The binder covered a largely apolar surface of Niemann-Pick type C2 sterol transporter 3 from Nematostella vectensis. This surface comprised a strand rich in leucine and proline, the turns at either end of it, and a neighbouring loop carrying two glutamates, a phenylalanine and a proline.

Target sequence: MLVPSSTKTIKYRDCGSQEGEIVGMDISPCDSEPCVLKRGTSVDGSLTFIPHEDLKRAKLSAHAIIDKLPLPLPIPSDACQGYGLSCPVDSGVKSMFKIHQAIESEFPVGNLTLKAAVTDSDTSQVVFCFEVDLEIA

Starting sequence of the 68-residue minibinder: NELEKRKKMVLKAAALIVEFVRKNPGVTEEEIDTLLRLWSRMVEVVHDAPAFYAARGDFMGYLNKLKQ

Folding the sequences together gives this model.
């Protein structure tokens, strides 16, 4: 019985992390770069980071950039709920931000750049910001 | 559930923008900005059903006008 599942450490671009630093990013399943995310399936993403300040309250925003069109994604904005963080997160503690996402059949096919940021709600500084190139099939 | 249905409508609307822009190279920057603004309102109010359906109506109305 074969149940293949491959996690890939992927390349990303930092787009303005201030109050933290990204250590690494993994996507599963992913067999290539850009990762090909199939509609009708789910993907798991994780981002390992180190906050530079205690993180009590944080807001997540994300956009899919398709053909240079920045389309905001309708995902929950409280970064402290449902993403694997136990807020408050202590400064200097390596932490993991996690998402499980269904790839809806309604979503546009093709190449996109996912741009996402978590902002500290108390300081208004960006904890981390990344861009990653993906393909939807 | 009803919230998940509204989220799917948001994703479908995104697909409609992409399709329109791909098929209509003469679309102006101002028209694109308006489409994105109307769509972003749908995202902003996705948790508020009455506001969401009003925003979706505004988006679809404008898109249909552009297609005429």
């Amino acid at each position: 019985m074969l149940v293949p599942s491959s996690t890939k450490t992927i390349k990303y671009r930092d787009c303005g992390s201030q109050e933290g630093e990204i250590v690494g990013m993994d996507i599963s399943p992913c067999d290539s770069e850009p990762c090909v995310l199939k509609r009708g399936t789910s993907v798991d993403g994780s981002l390992t980071f180190i906050p530079h300040e205690d993180l009590k309250r944080a807001k997540l925003s994300a956009h899919a950039i398709i053909d240079k069109l920045p389309l905001p994604l309708p995902i929950p904005s409280d970064a402290c709920q449902g993403y694997g963080l136990s807020c408050p997160v202590d400064s200097g503690v390596k932490s993991m931000f996690k998402i499980h996402q269904a790839i809806e059949s309604e979503f546009p096919v093709g190449n996109l750049t996912l741009k996402a940021a978590v902002t500290d709600s108390d300081t208004s500084q960006v904890v981390f910001c990344f861009e990653v190139d993906l393909e939807i099939a | 559930n009803e919230l998940e249905k509204r989220k799917k409508m948001v994703l479908k609307a995104a697909a409609l923008i992409v399709e329109f822009v791909r098929k209509n190279p003469g679309v102006t920057e101002e028209e694109i900005d308006t489409l994105l603004r109307l769509w972003s309102r749908m995202v902003e109010v996705v948790h508020d059903a009455p506001a969401f359906y009003a925003a979706r109506g505004d988006f679809m109305g404008y898109l249909n006008k552009l297609k005429q």

All structures and effects on binding described here were computed, and none was measured. In the starting model, the binder's first helix reached from target E104 and E106 to target I66, D67 and L69, while its second helix lay along target P70 to P74. Substitutions always refer to the binder. Each mutant was built on, and compared with, the best design so far, termed the reference.

The first mutant was I17T+V43G. I17, in the first helix, had grazed target L69 and L71, and V43, in the second, had rested on target P72 and P74. Predicted affinity was similar to that of the reference, which was retained. The mutant could not be placed reliably, so how it accommodated the smaller side chains remained unknown.

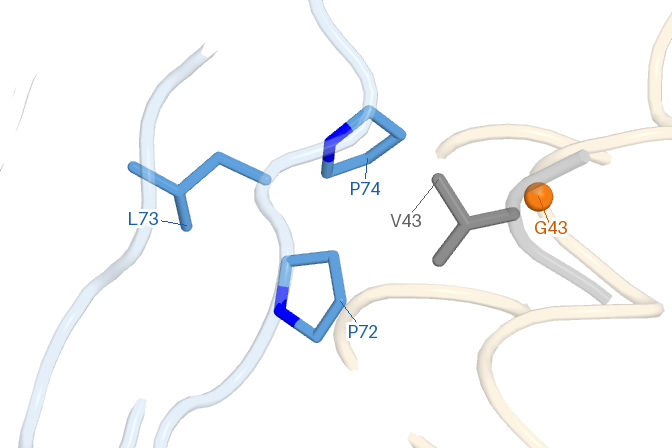
V43G beside target P72, L73 and P74, with the old side chain in gray, the new one in orange and target residues in blue. The close-ups each come from a single predicted structure, whose polar contacts are dashed; a bond that most other predictions lack is treated as absent in the text.

A15R replaced a first-helix alanine that lay against target P108. With this substitution, binding was likely to be comparable, and it was not kept. The arginine touched target E106 and P108 and hydrogen-bonded to the E106 backbone. The cost of ordering a long, flexible side chain may have offset these additions.

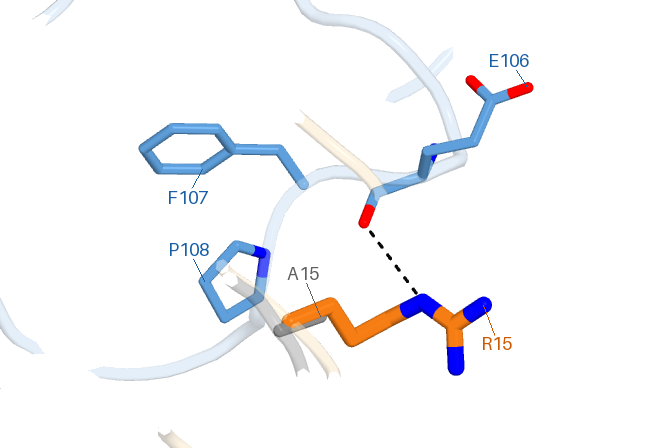
A15R with target E106, F107 and P108.

K5R altered a first-helix lysine that had no persistent target contact. It was predicted to be neutral and was set aside. No dependable pose emerged, although little change would be expected from conserving a charge outside the interface.

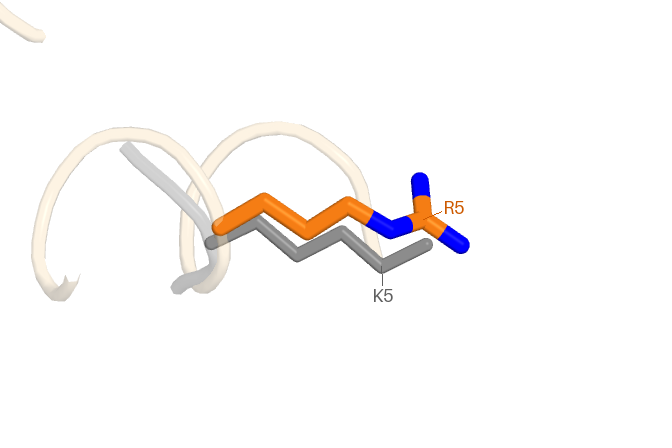
K5R, with no target residue near enough to be drawn.

V10S+V43I changed two valines, of which V10 had touched target P74 and V43 both P72 and P74. Binding probably persisted unchanged, and the reference stood. S10 lost the contact and I43 kept only P74. Elsewhere, binder I17 and L36 settled against target L69, and binder R22 hydrogen-bonded to the backbone of target V109, possibly compensating for the losses.

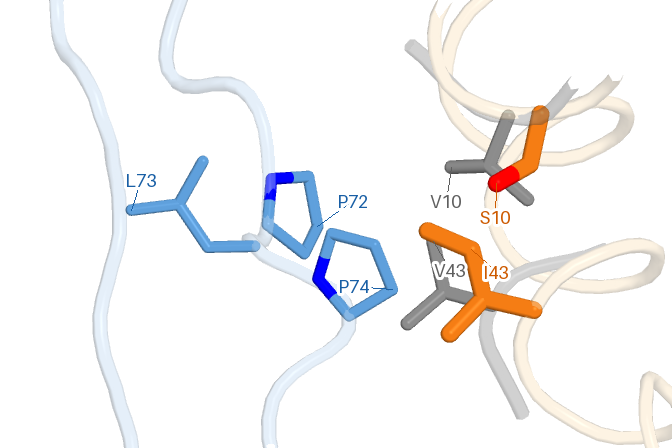
V10S+V43I with target P72, L73 and P74.

L36I introduced β-branching at a second-helix leucine that had leaned on target P70. The prediction showed neither gain nor loss, and leucine stayed. The pose was too uncertain to reveal whether isoleucine preserved the contact.

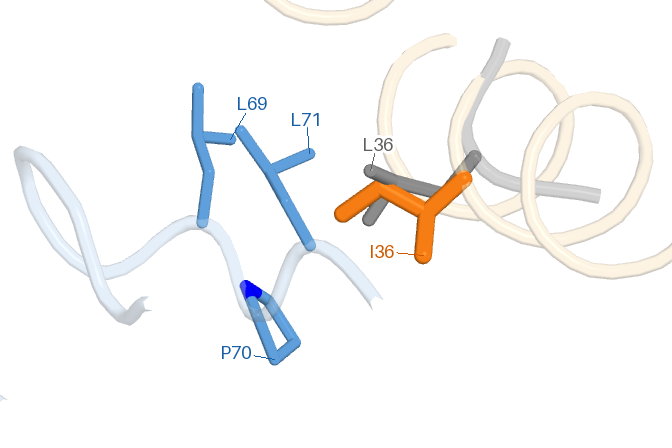
L36I with target L69, P70 and L71.

V10A shortened the valine that had met target P74. As modelled, it appeared to leave binding unaffected and was not adopted. Alanine, like serine before it, made no lasting contact, suggesting that this valine contributed little.

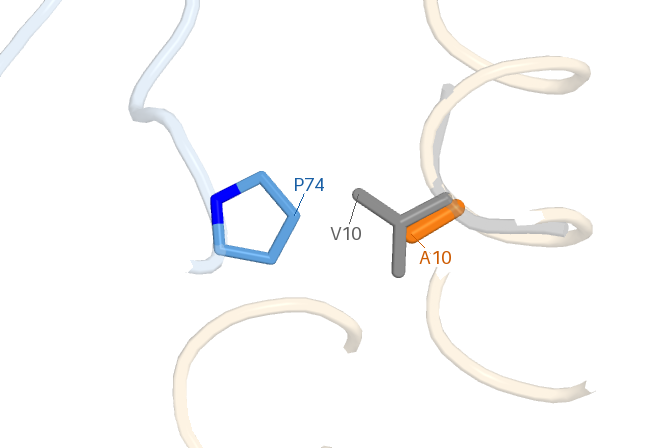
V10A with target P74.

V18S+V43A changed V18, which had packed against target I66, and V43, which had covered target P72 and P74. Predicted affinity was lower than that of the reference, and no reliable pose was obtained. Since glycine had been tolerated at position 43 in another pair, the likelier cause was a polar serine facing the apolar I66, although neither substitution was tested alone.

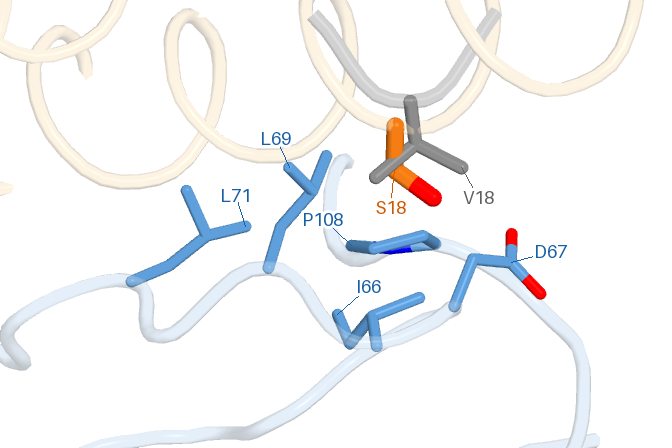
V18S with target I66, D67, L69, L71 and P108.

R22L replaced the arginine, late in the first helix, that formed a salt bridge with target D67. With leucine there, binding was expected to be poorer, so arginine remained. The complex was not modelled with confidence, but leucine cannot pair with a carboxylate, and loss of the bridge was a plausible explanation.

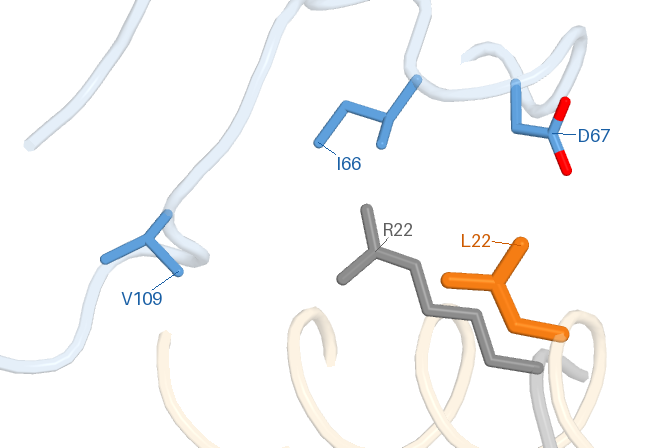
R22L with target I66, D67 and V109.

I17Y+L36Y put aromatic rings in place of I17, at the margin of target L69 and L71, and L36, on target P70. The pair was predicted to be neutral and was not carried forward. Without a trustworthy pose, the positions of the rings could not be interpreted.

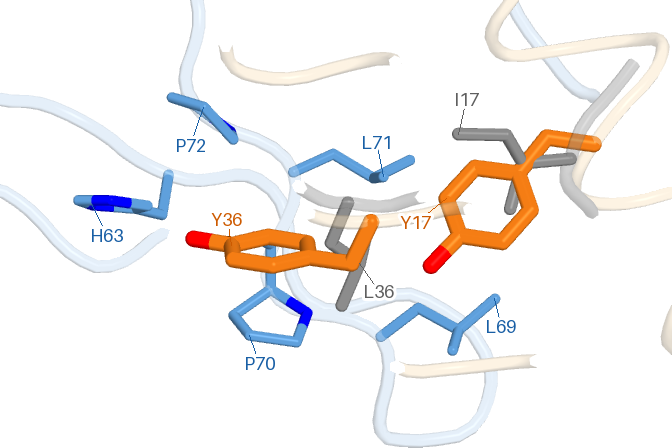
I17Y+L36Y with target H63, L69, P70, L71 and P72.

I17L+V27A combined a change at the isoleucine skirting target L69 and L71 with one at a loop valine lacking steady target contact. Binding probably improved, and this mutant became the reference. L17 still only brushed the same leucines and A27 remained uninvolved, while binder R22 gained a hydrogen bond to the target V109 backbone. That bond had also appeared in a neutral mutant, so the contacts did not readily explain the gain. Leucine's greater helix propensity may have helped, but the pair alone could not establish this.

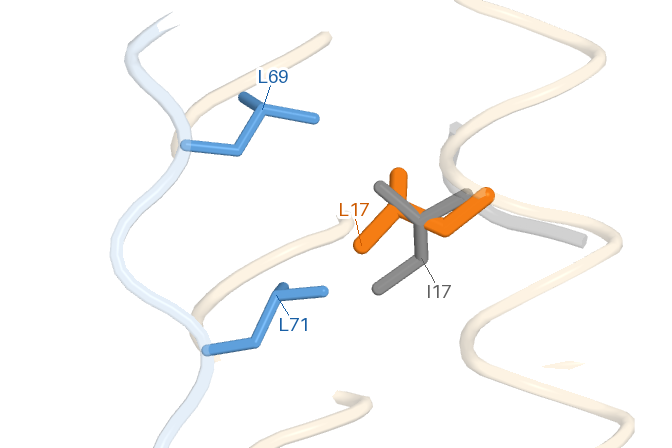
I17L with target L69 and L71.

E2D shortened an N-terminal glutamate that did not engage the target. No gain or loss was predicted, and the reference was unchanged. Aspartate was equally uninvolved, and a salt bridge that appeared between binder K8 and target E104 brought no evident benefit.

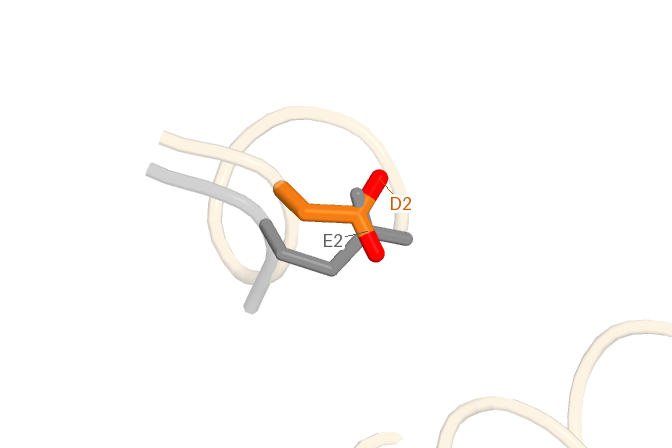
E2D, with no target residue close enough to be shown.

A14M lengthened a first-helix alanine that had scarcely reached target L71 and P108. In the model it appeared to enhance binding, and it was added to the reference. Methionine packed against target L71, F107 and P108. Its flexible, apolar side chain probably filled space between strand and loop that a methyl group had left empty.

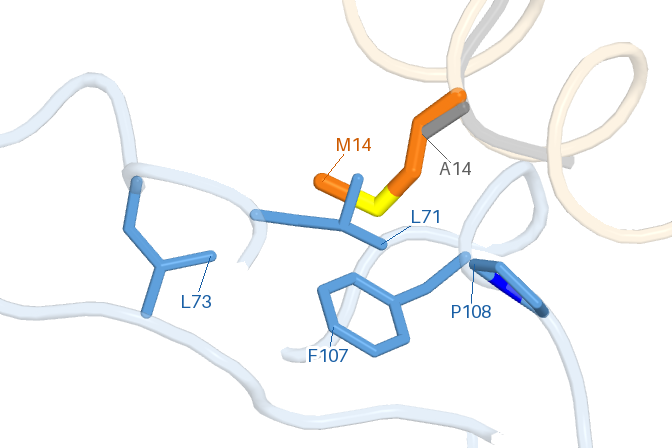
A14M with target L71, L73, F107 and P108.

A15E placed an acid at an alanine that now only lightly touched target E106 and P108. Predicted affinity fell below that of the reference, and the mutant was discarded. Glutamate made the same marginal contacts. Repulsion from target E106 was a likely cause, consistent with the earlier tolerance of arginine.

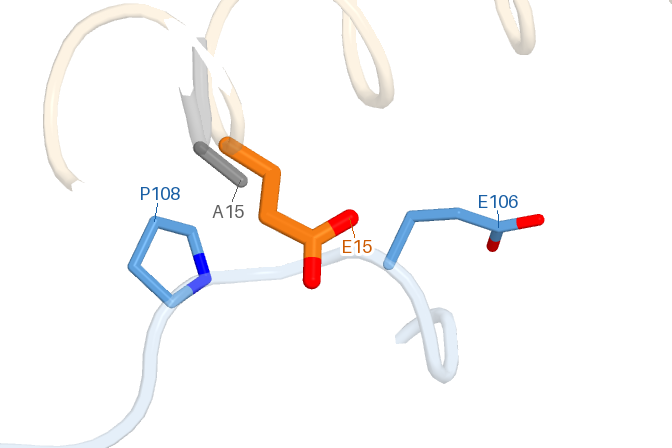
A15E with target E106 and P108.

K8W+L17A replaced K8, then salt-bridged to target E104, and L17, which grazed target L71. With both changes, binding was expected to be poorer, and neither was kept. W8 lay against target E106 and hydrogen-bonded to it, whereas A17 lost touch with the target. Loss of either the positive charge or the leucine's bulk could have been responsible.

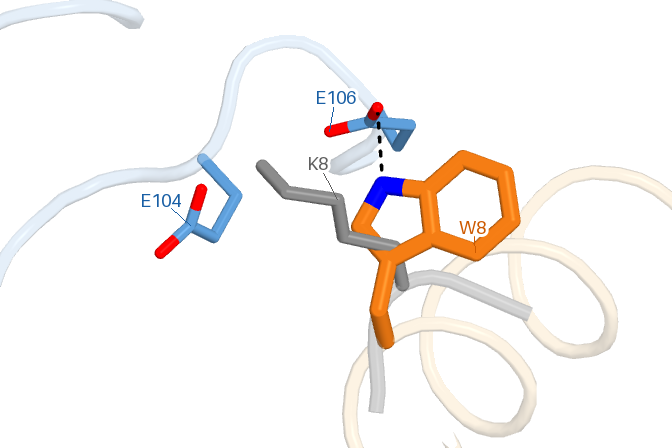
K8W with target E104 and E106.

A15V enlarged the alanine at the edge of target E106 and P108. It was predicted to destabilize the complex and was rejected. Valine did pack on P108, so lack of contact was not the explanation. Size alone seemed unlikely given the arginine result, but branching close to the backbone may have strained the helix or its fit against the loop.

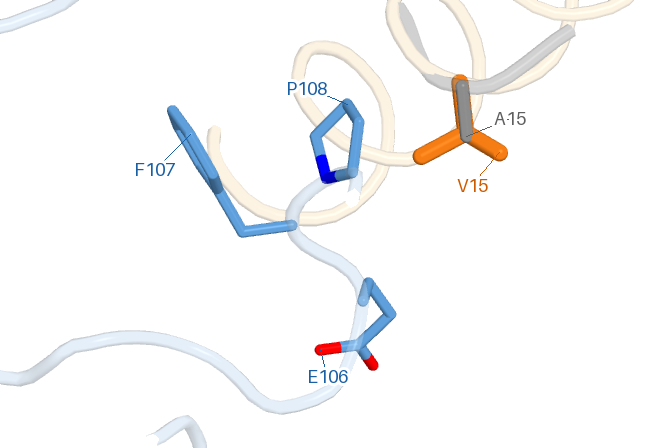
A15V with target E106, F107 and P108.

L17I restored the original residue in place of the leucine bordering target L71. Binding probably deteriorated, and leucine was retained. Isoleucine made only glancing contact with target L69 and L71, which did not account for the decline. This single reversion supported a role for leucine in the earlier paired gain, perhaps through the binder's own helical packing.

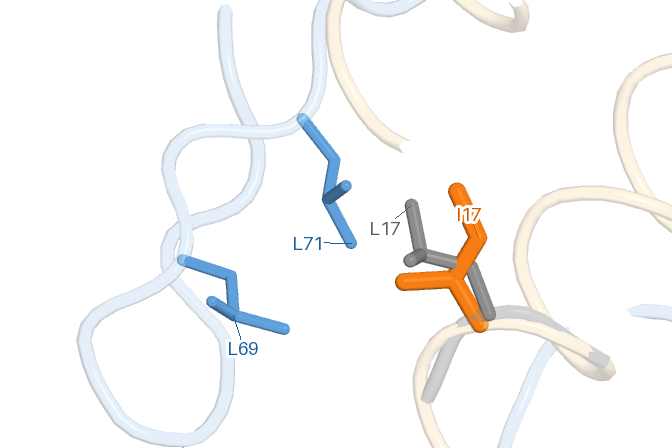
L17I with target L69 and L71.

W39F reduced the second-helix tryptophan that lay over target L71 and P72. The mutant was predicted to bind far better and became the reference. Phenylalanine kept both contacts, and binder K7 came to rest on target P74. The smaller, wholly apolar ring may have let the helices seat more closely, although the contacts alone did not explain so large a gain.

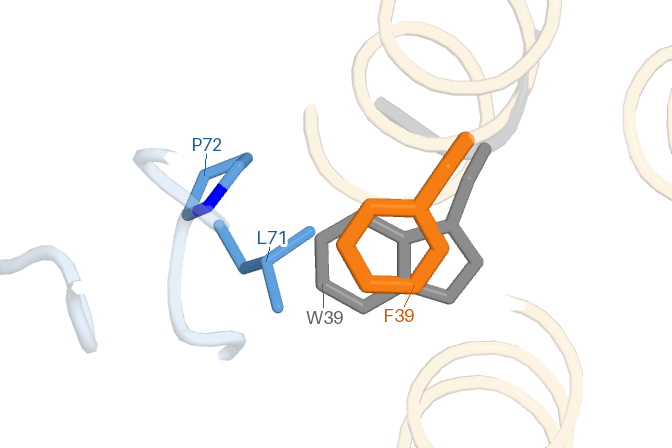
W39F with target L71 and P72.

This mutant, carrying A14M+I17L+V27A+W39F, was the best design overall. It had a confidently modelled interface and was predicted to bind far better than the starting design.

Final sequence: NELEKRKKMVLKAMALLVEFVRKNPGATEEEIDTLLRLFSRMVEVVHDAPAFYAARGDFMGYLNKLKQ

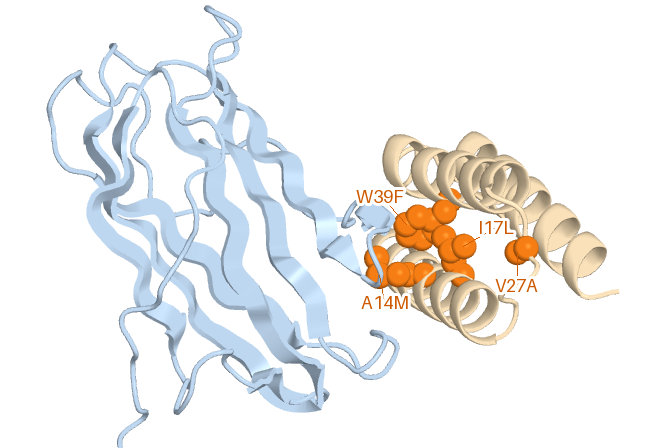
The final complex, with the target in pale blue, the binder in pale orange and side chains differing from the start as orange spheres.

Taken together, the predictions favored a well-fitted apolar centre with positive charge at its edges. On the binder, this meant phenylalanine rather than tryptophan at position 39, over target L71 and P72, and methionine at 14, reaching target L71, F107 and P108. Leucine was preferred to isoleucine at 17 and, less certainly, an apolar residue at 18 against target I66. Binder L11, on target P74 and the E104 to F107 stretch, and V21, on target L69, also carried the interface but were never varied. Arginine was favored at 22, opposite target D67, and lysine at 8 may have suited the target glutamates. Positions 10, 36 and 43 appeared more permissive, though mostly in paired or uncertain models. The predictions argued against removing the charge at 22 and against glutamate or valine at 15, where alanine sufficed.